Nanobody substitutions against 2-dehydro-3-deoxygalactonokinase

The target was 2-dehydro-3-deoxygalactonokinase from Rhodobacterales, possibly a single domain of it. All structures and binding effects here were computed, and none has been tested experimentally.

Target sequence: MTVPTRDPRLEVRILPGVAQDRPADVMRGEETQVSGFLALNPRFDGVICLPGTHSKWVHVSAGEIVSFRSFMTGEIFELLSRKSVLRHGLGGGWDDASFAEGVDQAMGRPAAFAAELFTLRAEGLLHGLTPEKATARLSGLLIGMELAAAKPYWLGQSVALLGASKLVSHYRSALETLAVPVVIADAERMTLEGLKAARKTEKTE

Starting nanobody: QVQLVESGGGLVQAGGSLRLSCAASGSISSNYIMGWYRQAPGKQRELVAAISSKGKTNYADSVKGRFTLSRDNAKNTVYLQMNSLKPEDTAVYYCNVNYDVQYWGQGTQVTVSS

Predicted complex (target, then binder):
Amino acid sequence: MTVPTRDPRLEVRILPGVAQDRPADVMRGEETQVSGFLALNPRFDGVICLPGTHSKWVHVSAGEIVSFRSFMTGEIFELLSRKSVLRHGLGGGWDDASFAEGVDQAMGRPAAFAAELFTLRAEGLLHGLTPEKATARLSGLLIGMELAAAKPYWLGQSVALLGASKLVSHYRSALETLAVPVVIADAERMTLEGLKAARKTEKTE
Amino acid sequence: QVQLVESGGGLVQAGGSLRLSCAASGSISSNYIMGWYRQAPGKQRELVAAISSKGKTNYADSVKGRFTLSRDNAKNTVYLQMNSLKPEDTAVYYCNVNYDVQYWGQGTQVTVSS
Repeated sequence: MTVPTRDPRLEVRILPGVAQDRPADVMRGEETQVSGFLALNPRFDGVICLPGTHSKWVHVSAGEIVSFRSFMTGEIFELLSRKSVLRHGLGGGWDDASFAEGVDQAMGRPAAFAAELFTLRAEGLLHGLTPEKATARLSGLLIGMELAAAKPYWLGQSVALLGASKLVSHYRSALETLAVPVVIADAERMTLEGLKAARKTEKTE
Repeated sequence: QVQLVESGGGLVQAGGSLRLSCAASGSISSNYIMGWYRQAPGKQRELVAAISSKGKTNYADSVKGRFTLSRDNAKNTVYLQMNSLKPEDTAVYYCNVNYDVQYWGQGTQVTVSS
């Protein structure tokens, strides 16, 4: 799809998204990063994880997306840290041990998630849990919940992580504790390569 | 820099067993994964099994229940016990160390005859 512009020598294009009927899911933008990765790794068969506000788990085979799943992990973190009672005990800073503990707790007992969220507040009030430990624990609980549900993608697999943020490093750390090998690819580079690949495909139409 | 030394491959009849080992030398951080990949002729390299520094394991579905990966952190060595081998397990098996950078062994051939 071509976006109108005032300069007749300039053409801006918006790439189409991807939709999945069962389970119902969509992505817009992330499929460009996947395409860029595949342009550089044309024989790749496997799993790609794209951390973000809505993280994506993508299964690729024969150069095509076979299935994907979205998780609202980043959005839920933002909502809980800005809008919930947890906000009073969160803050800047980070603690690797508290993050790993959160991942382990959520992986072990995902059904206890809601109670573990409130425990963060209670530990702040009763036991002096520091804001940096609470923030890391919350992130670990949320990522651990995602990983527990994403087992069909990563179990028995290595994972390509597409990203360039601290969030990617947290996902790598969590996946390491689960013995999931990762390869990291730069998200901005993958977007550029995906746009290049899409341009070539449209010209041959 | 990390060097990987593999051993234990060979020829075995279906239903038999082999034990692969891989020793890592050099400077390795404490939060690394070791494991095994395999590649059959004409196929892509695939993960077989991986183990974290804390002993957590991750197995491909095709080997789960038949293969056991263990780790000796003092020696930076992993062992892959392969039981109930099938002809489809025939491949070159590669040792791998994964953290920020991947290191690979040269590979050891496993051939399972019927």

Numbering runs sequentially along each chain, without an antibody scheme. The starting design, the first lead, sat over the target's A179–P181 loop and the neighboring helix and strand. Binder I33, L47, A50, S52 and K56 packed along target E176–P181, while binder N58 and N98 hydrogen-bonded to the target's backbone and D100 formed a salt bridge with target R172. Framework Y37 and Q44 reached target S158 and R43, respectively. All substitutions below were in the binder.

Step 1. A50R was predicted to diminish binding sharply. The CDR2 alanine had packed against target A179 and P181, and with arginine no reliable pose emerged. A long, charged side chain probably could not fit against this nonpolar loop.

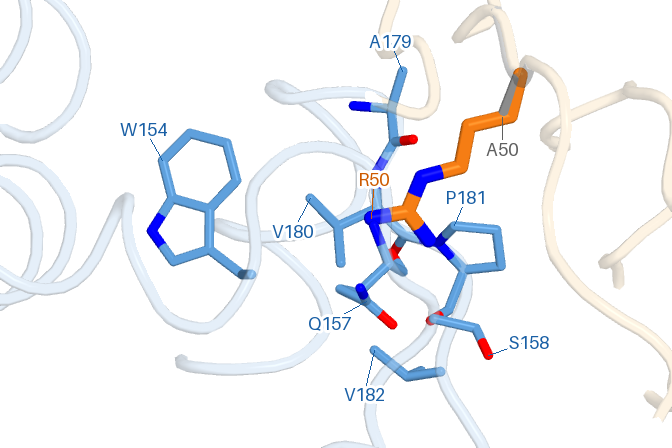
A50R overlaid on the earlier pose near target A179 and P181, with the old side chain gray, the new one orange and target residues blue. Dashes in these pictures mark polar contacts in a single prediction; the description keeps to bonds found in a majority of the models.

Step 2. N31F+Q102E also brought a large predicted drop in binding. N31 in CDR1 had only grazed target E176, and Q102 in CDR3 had grazed target V182 and V183. The variant could not be placed with confidence, which such marginal contacts do not explain.

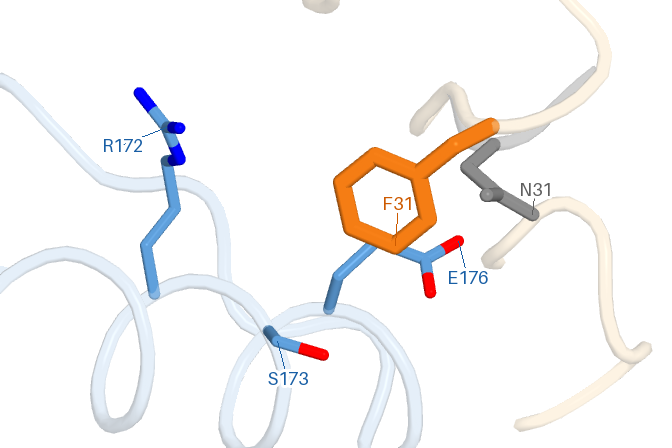
N31F overlaid on the earlier pose near target R172, S173 and E176.

Step 3. K56W greatly diminished predicted binding. The CDR2 lysine had rested against target L178, but tryptophan left the pose uncertain. Although it can pack well on leucine, its broad, rigid ring may have been too bulky here.

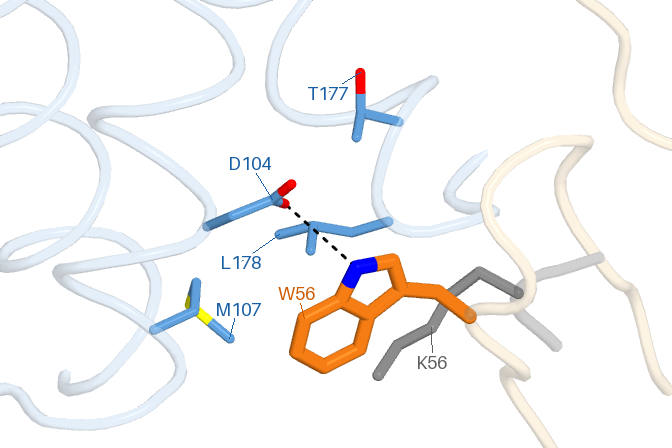
K56W near target T177 and L178.

Step 4. With I33F, modeled binding fell steeply. The CDR1 isoleucine had nestled against target E176, A179, V180 and P181. Phenylalanine gave no dependable pose, suggesting that shape mattered here as well as hydrophobicity.

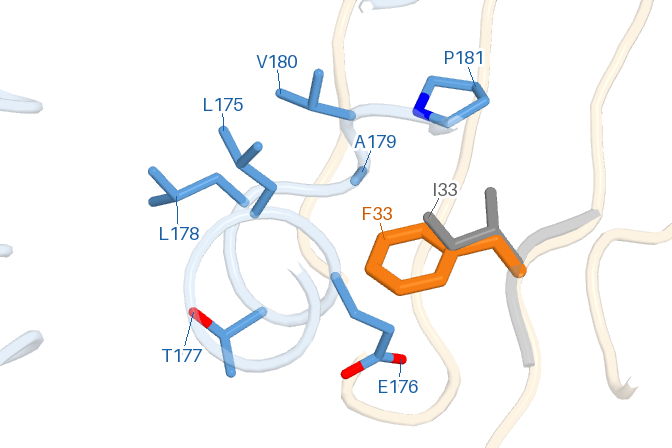
I33F overlaid on the earlier pose near target E176 and A179–P181.

Step 5. S52N was predicted to boost binding and became the current lead. The CDR2 serine had simply packed on target A179. Asparagine kept that contact and added hydrogen bonds to the backbone of target E176 and T177. Its amide apparently reached the end of the helix, where backbone carbonyls often lack partners.

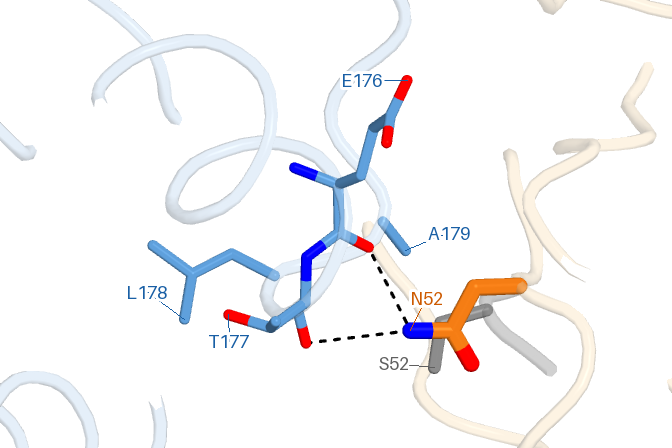
S52N near target E176–A179.

Step 6. N98L was predicted to diminish binding severely. The CDR3 asparagine had packed on target P181 and hydrogen-bonded to the backbone of target V182. Leucine, whose side chain cannot hydrogen-bond, lay against target V183 in a shifted pose. Binder Q44 and L47 also lost contact with target D45 and G156, respectively. The amide seems to have helped align the binder.

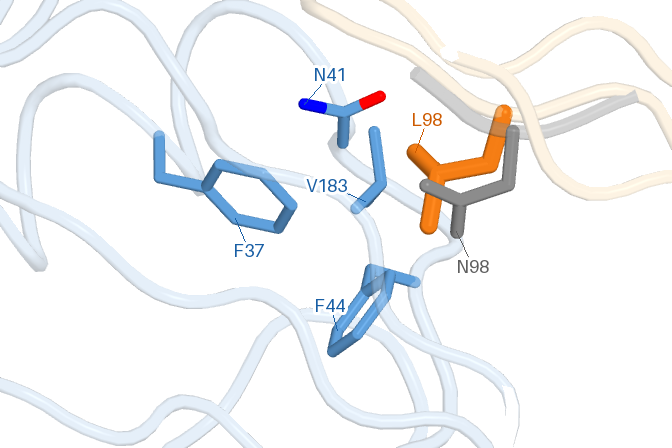
N98L near target F44 and V183, with the old binder laid onto the new pose.

Step 7. For N52S+N98I, predicted binding was far below that of the current lead, and no credible pose was found. The pair removed the amides that had bonded to the backbone of target E176, T177 and V182. Since the starting design had docked with S52, the loss of the pose pointed to isoleucine at 98.

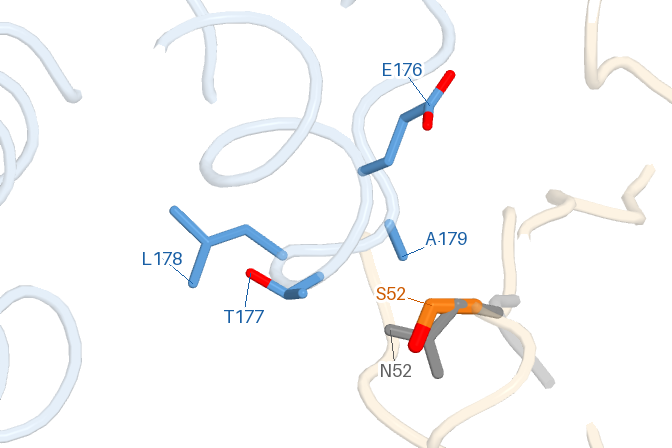
N52S near target E176–A179.

Step 8. N52W markedly diminished predicted binding. Where asparagine had bonded to target E176 and T177, tryptophan yielded no trustworthy arrangement. Its ring was probably too large to take the amide's place at the helix end.

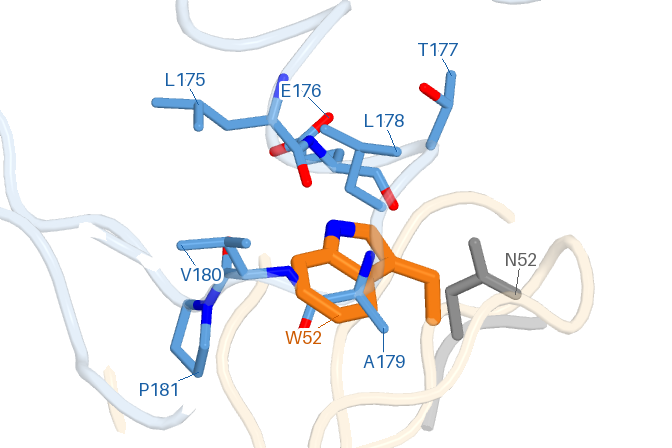
N52W overlaid on the earlier pose near target E176–A179.

Step 9. D100L left predicted binding about the same and was not kept. The CDR3 salt bridge to target R172 gave way to a glancing contact. Binder Y99 also lost a backbone hydrogen bond to that arginine, and binder L47 lost contact with target G156. The bridge evidently added little, perhaps because water competes well for exposed charges.

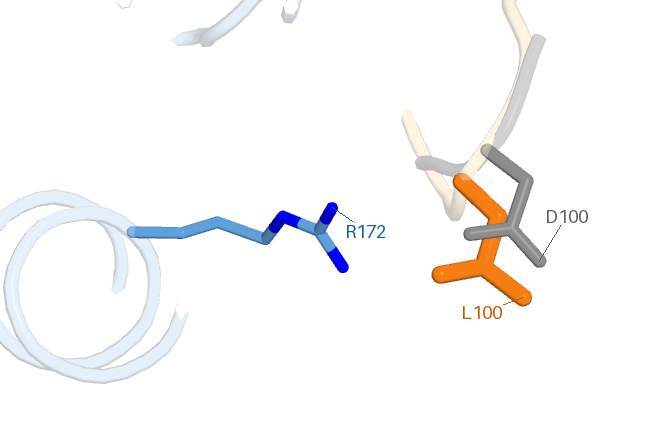
D100L beside target R172.

Step 10. Y32K+K56I boosted predicted binding, and both substitutions entered the current lead. Position 32 in CDR1 made no lasting target contact before or after. K56 had packed on target L178 and A179, whereas I56 packed only on L178, and binder Q44 and L47 lost their contacts with target D45 and G156. A compact hydrophobic side chain may suit the leucine, but the contacts did not explain the gain, and neither substitution was tested alone.

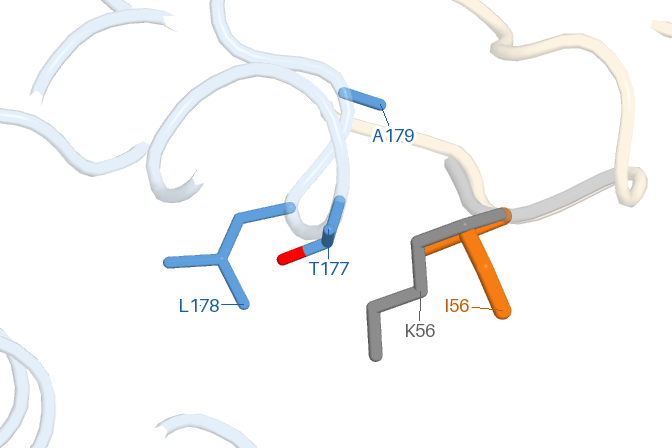
K56I near target T177–A179.

Step 11. S29T+N98L was predicted to diminish binding heavily. Neither residue at CDR1 position 29 held a contact with the target. L98 gave up the asparagine's contacts with target P181 and V182 and settled against target F44 and V183 in a different pose. Given step 6, N98L was the likelier cause.

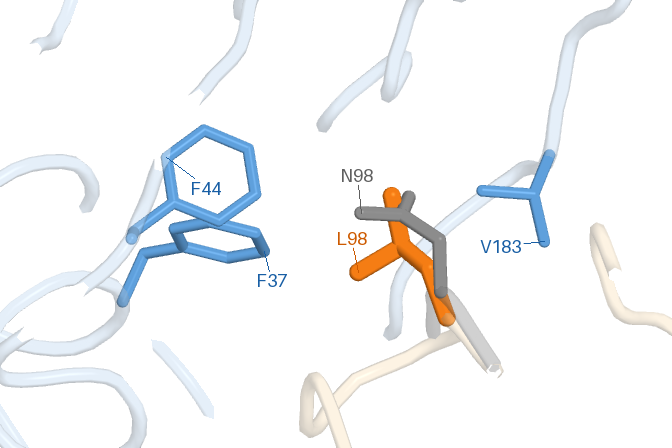
N98L near target F44 and V183, with the old binder laid onto the new pose.

Step 12. N98L+Y99N diminished predicted binding, though less drastically. The pose changed again, with L98 on target F44 and V183 and its bond to V182 gone. In CDR3, Y99 had brushed target R172, while N99 brushed target F37 and V183. These light contacts did not explain the milder loss.

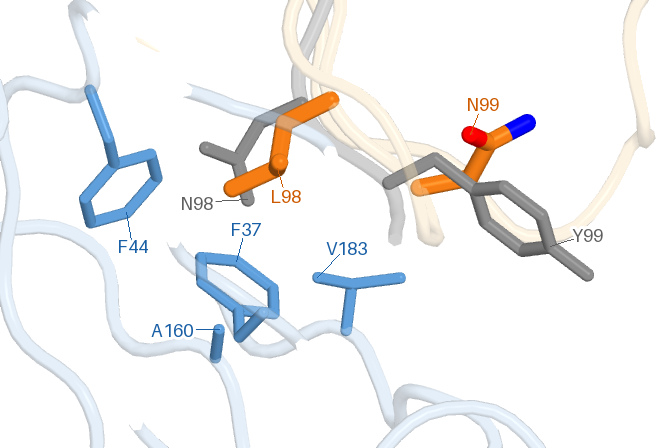
N98L+Y99N near target F37, F44 and V183, with the old binder laid onto the new pose.

Step 13. A large decline in modeled binding followed I51N. The CDR2 isoleucine had made only faint contact with target A179, yet the variant had no convincing pose. This position usually points into the nanobody's core, so a polar residue may have unsettled the loop carrying N52.

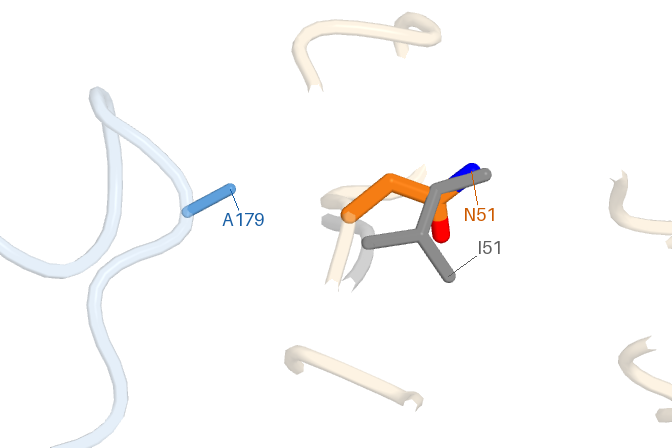
I51N beside target A179.

Step 14. N58D+D100T was predicted to diminish binding substantially, leaving the pose unresolved. N58 in CDR2 had hydrogen-bonded to the backbone of target G156 and A179, and aspartate cannot donate such bonds to carbonyls. Because the R172 salt bridge had seemed dispensable in step 9, N58D was the stronger suspect, though it was not isolated.

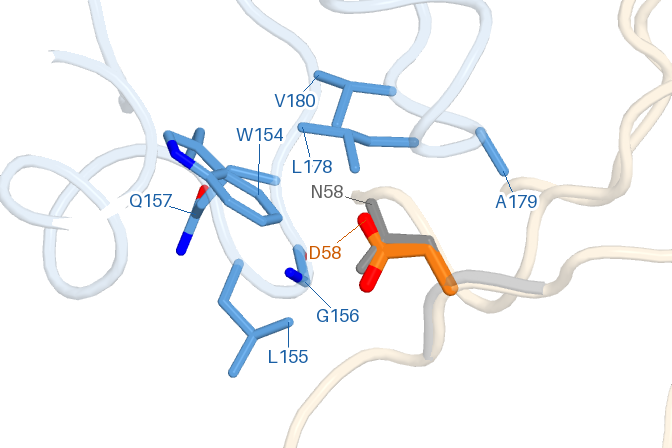
N58D overlaid on the earlier pose near target G156 and A179.

Step 15. N52Q+D100T also greatly diminished predicted binding, with no reliable placement on the target. Glutamine retained an amide, but its extra carbon may have overshot the backbone of target E176 and T177. Threonine, which replaced the partner of target R172 in this step and the previous one, could also have been responsible.

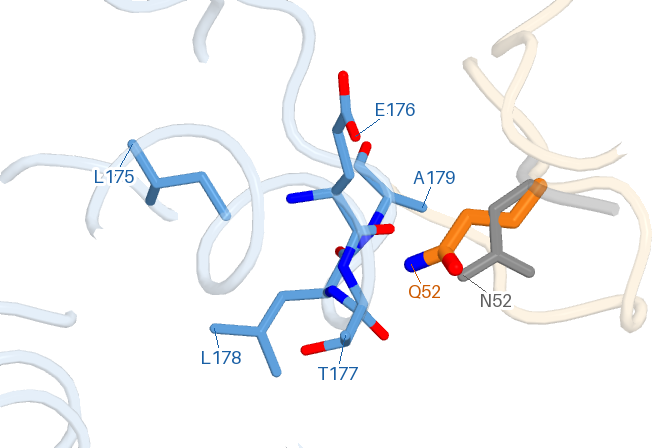
N52Q overlaid on the earlier pose near target E176–A179.

Step 16. Under I33P, expected binding dropped sharply. Isoleucine had covered target E176, A179 and P181, and proline produced no well-defined complex. Its short ring probably offered less packing and may have distorted the backbone at the end of CDR1.

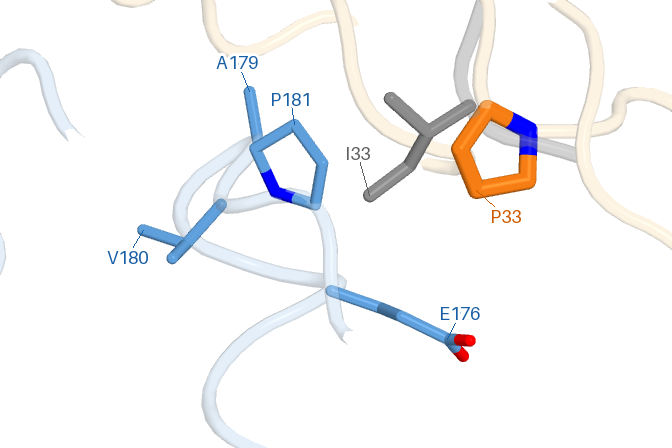
I33P overlaid on the earlier pose near target E176 and A179–P181.

Step 17. N52T was predicted to diminish binding by a wide margin. Threonine still packed on target A179 but lost the hydrogen bonds to target E176 and T177. Like serine, it was probably too short to reach them, and its branching may have added a further penalty.

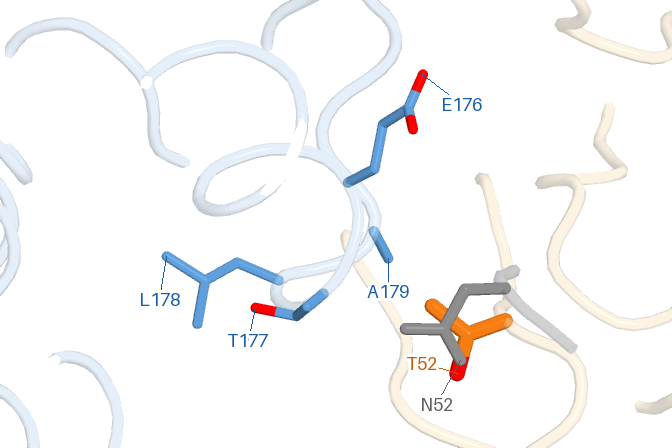
N52T near target E176–A179.

Step 18. I33T+D100F left predicted binding much weaker, with no dependable pose. Threonine put a smaller, polar side chain where isoleucine had packed on target E176, A179 and P181, and phenylalanine removed the salt bridge to target R172. Earlier steps made I33T the more plausible cause, but the two effects were not separated.

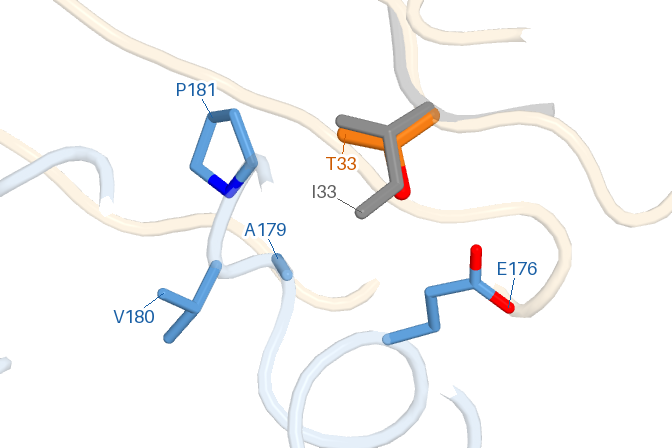
I33T overlaid on the earlier pose near target E176 and A179–P181.

The best design was the lead from step 10, carrying Y32K+S52N+K56I. It had a confidently modeled interface and was predicted to bind far better than the start.

Final nanobody: QVQLVESGGGLVQAGGSLRLSCAASGSISSNKIMGWYRQAPGKQRELVAAINSKGITNYADSVKGRFTLSRDNAKNTVYLQMNSLKPEDTAVYYCNVNYDVQYWGQGTQVTVSS

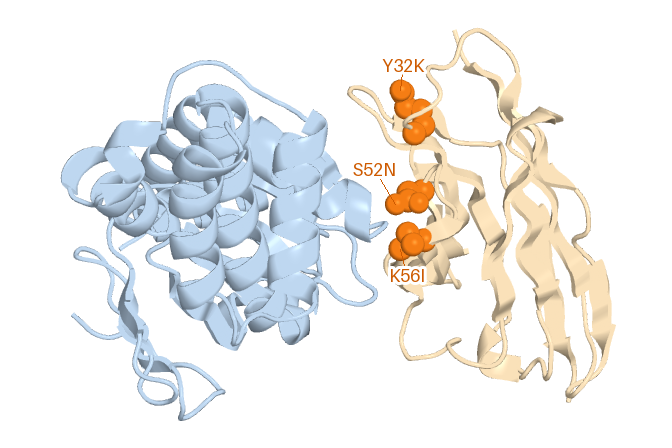
The whole final complex, with the target pale blue, the binder pale orange and side chains that differ from the start as orange spheres.

For this target, the predictions favor close nonpolar packing on the A179–P181 loop, surrounded by hydrogen bonds to the target's backbone. In the binder, that means isoleucine at 33 and a small residue such as alanine at 50, with framework L47 also against target P181. Asparagine is favored at 52 for target E176 and T177, at 98 for target V182 and, on less direct evidence, at 58 for target G156 and A179. Binder I56 appears to suit target L178, though its benefit was seen only together with K32, while the salt bridge from binder D100 to target R172 looks optional. The predictions argue against bulky replacements at binder 33, 50, 52 and 56, proline at 33, a polar residue at 51, shorter side chains at 52, and hydrophobic residues at 98.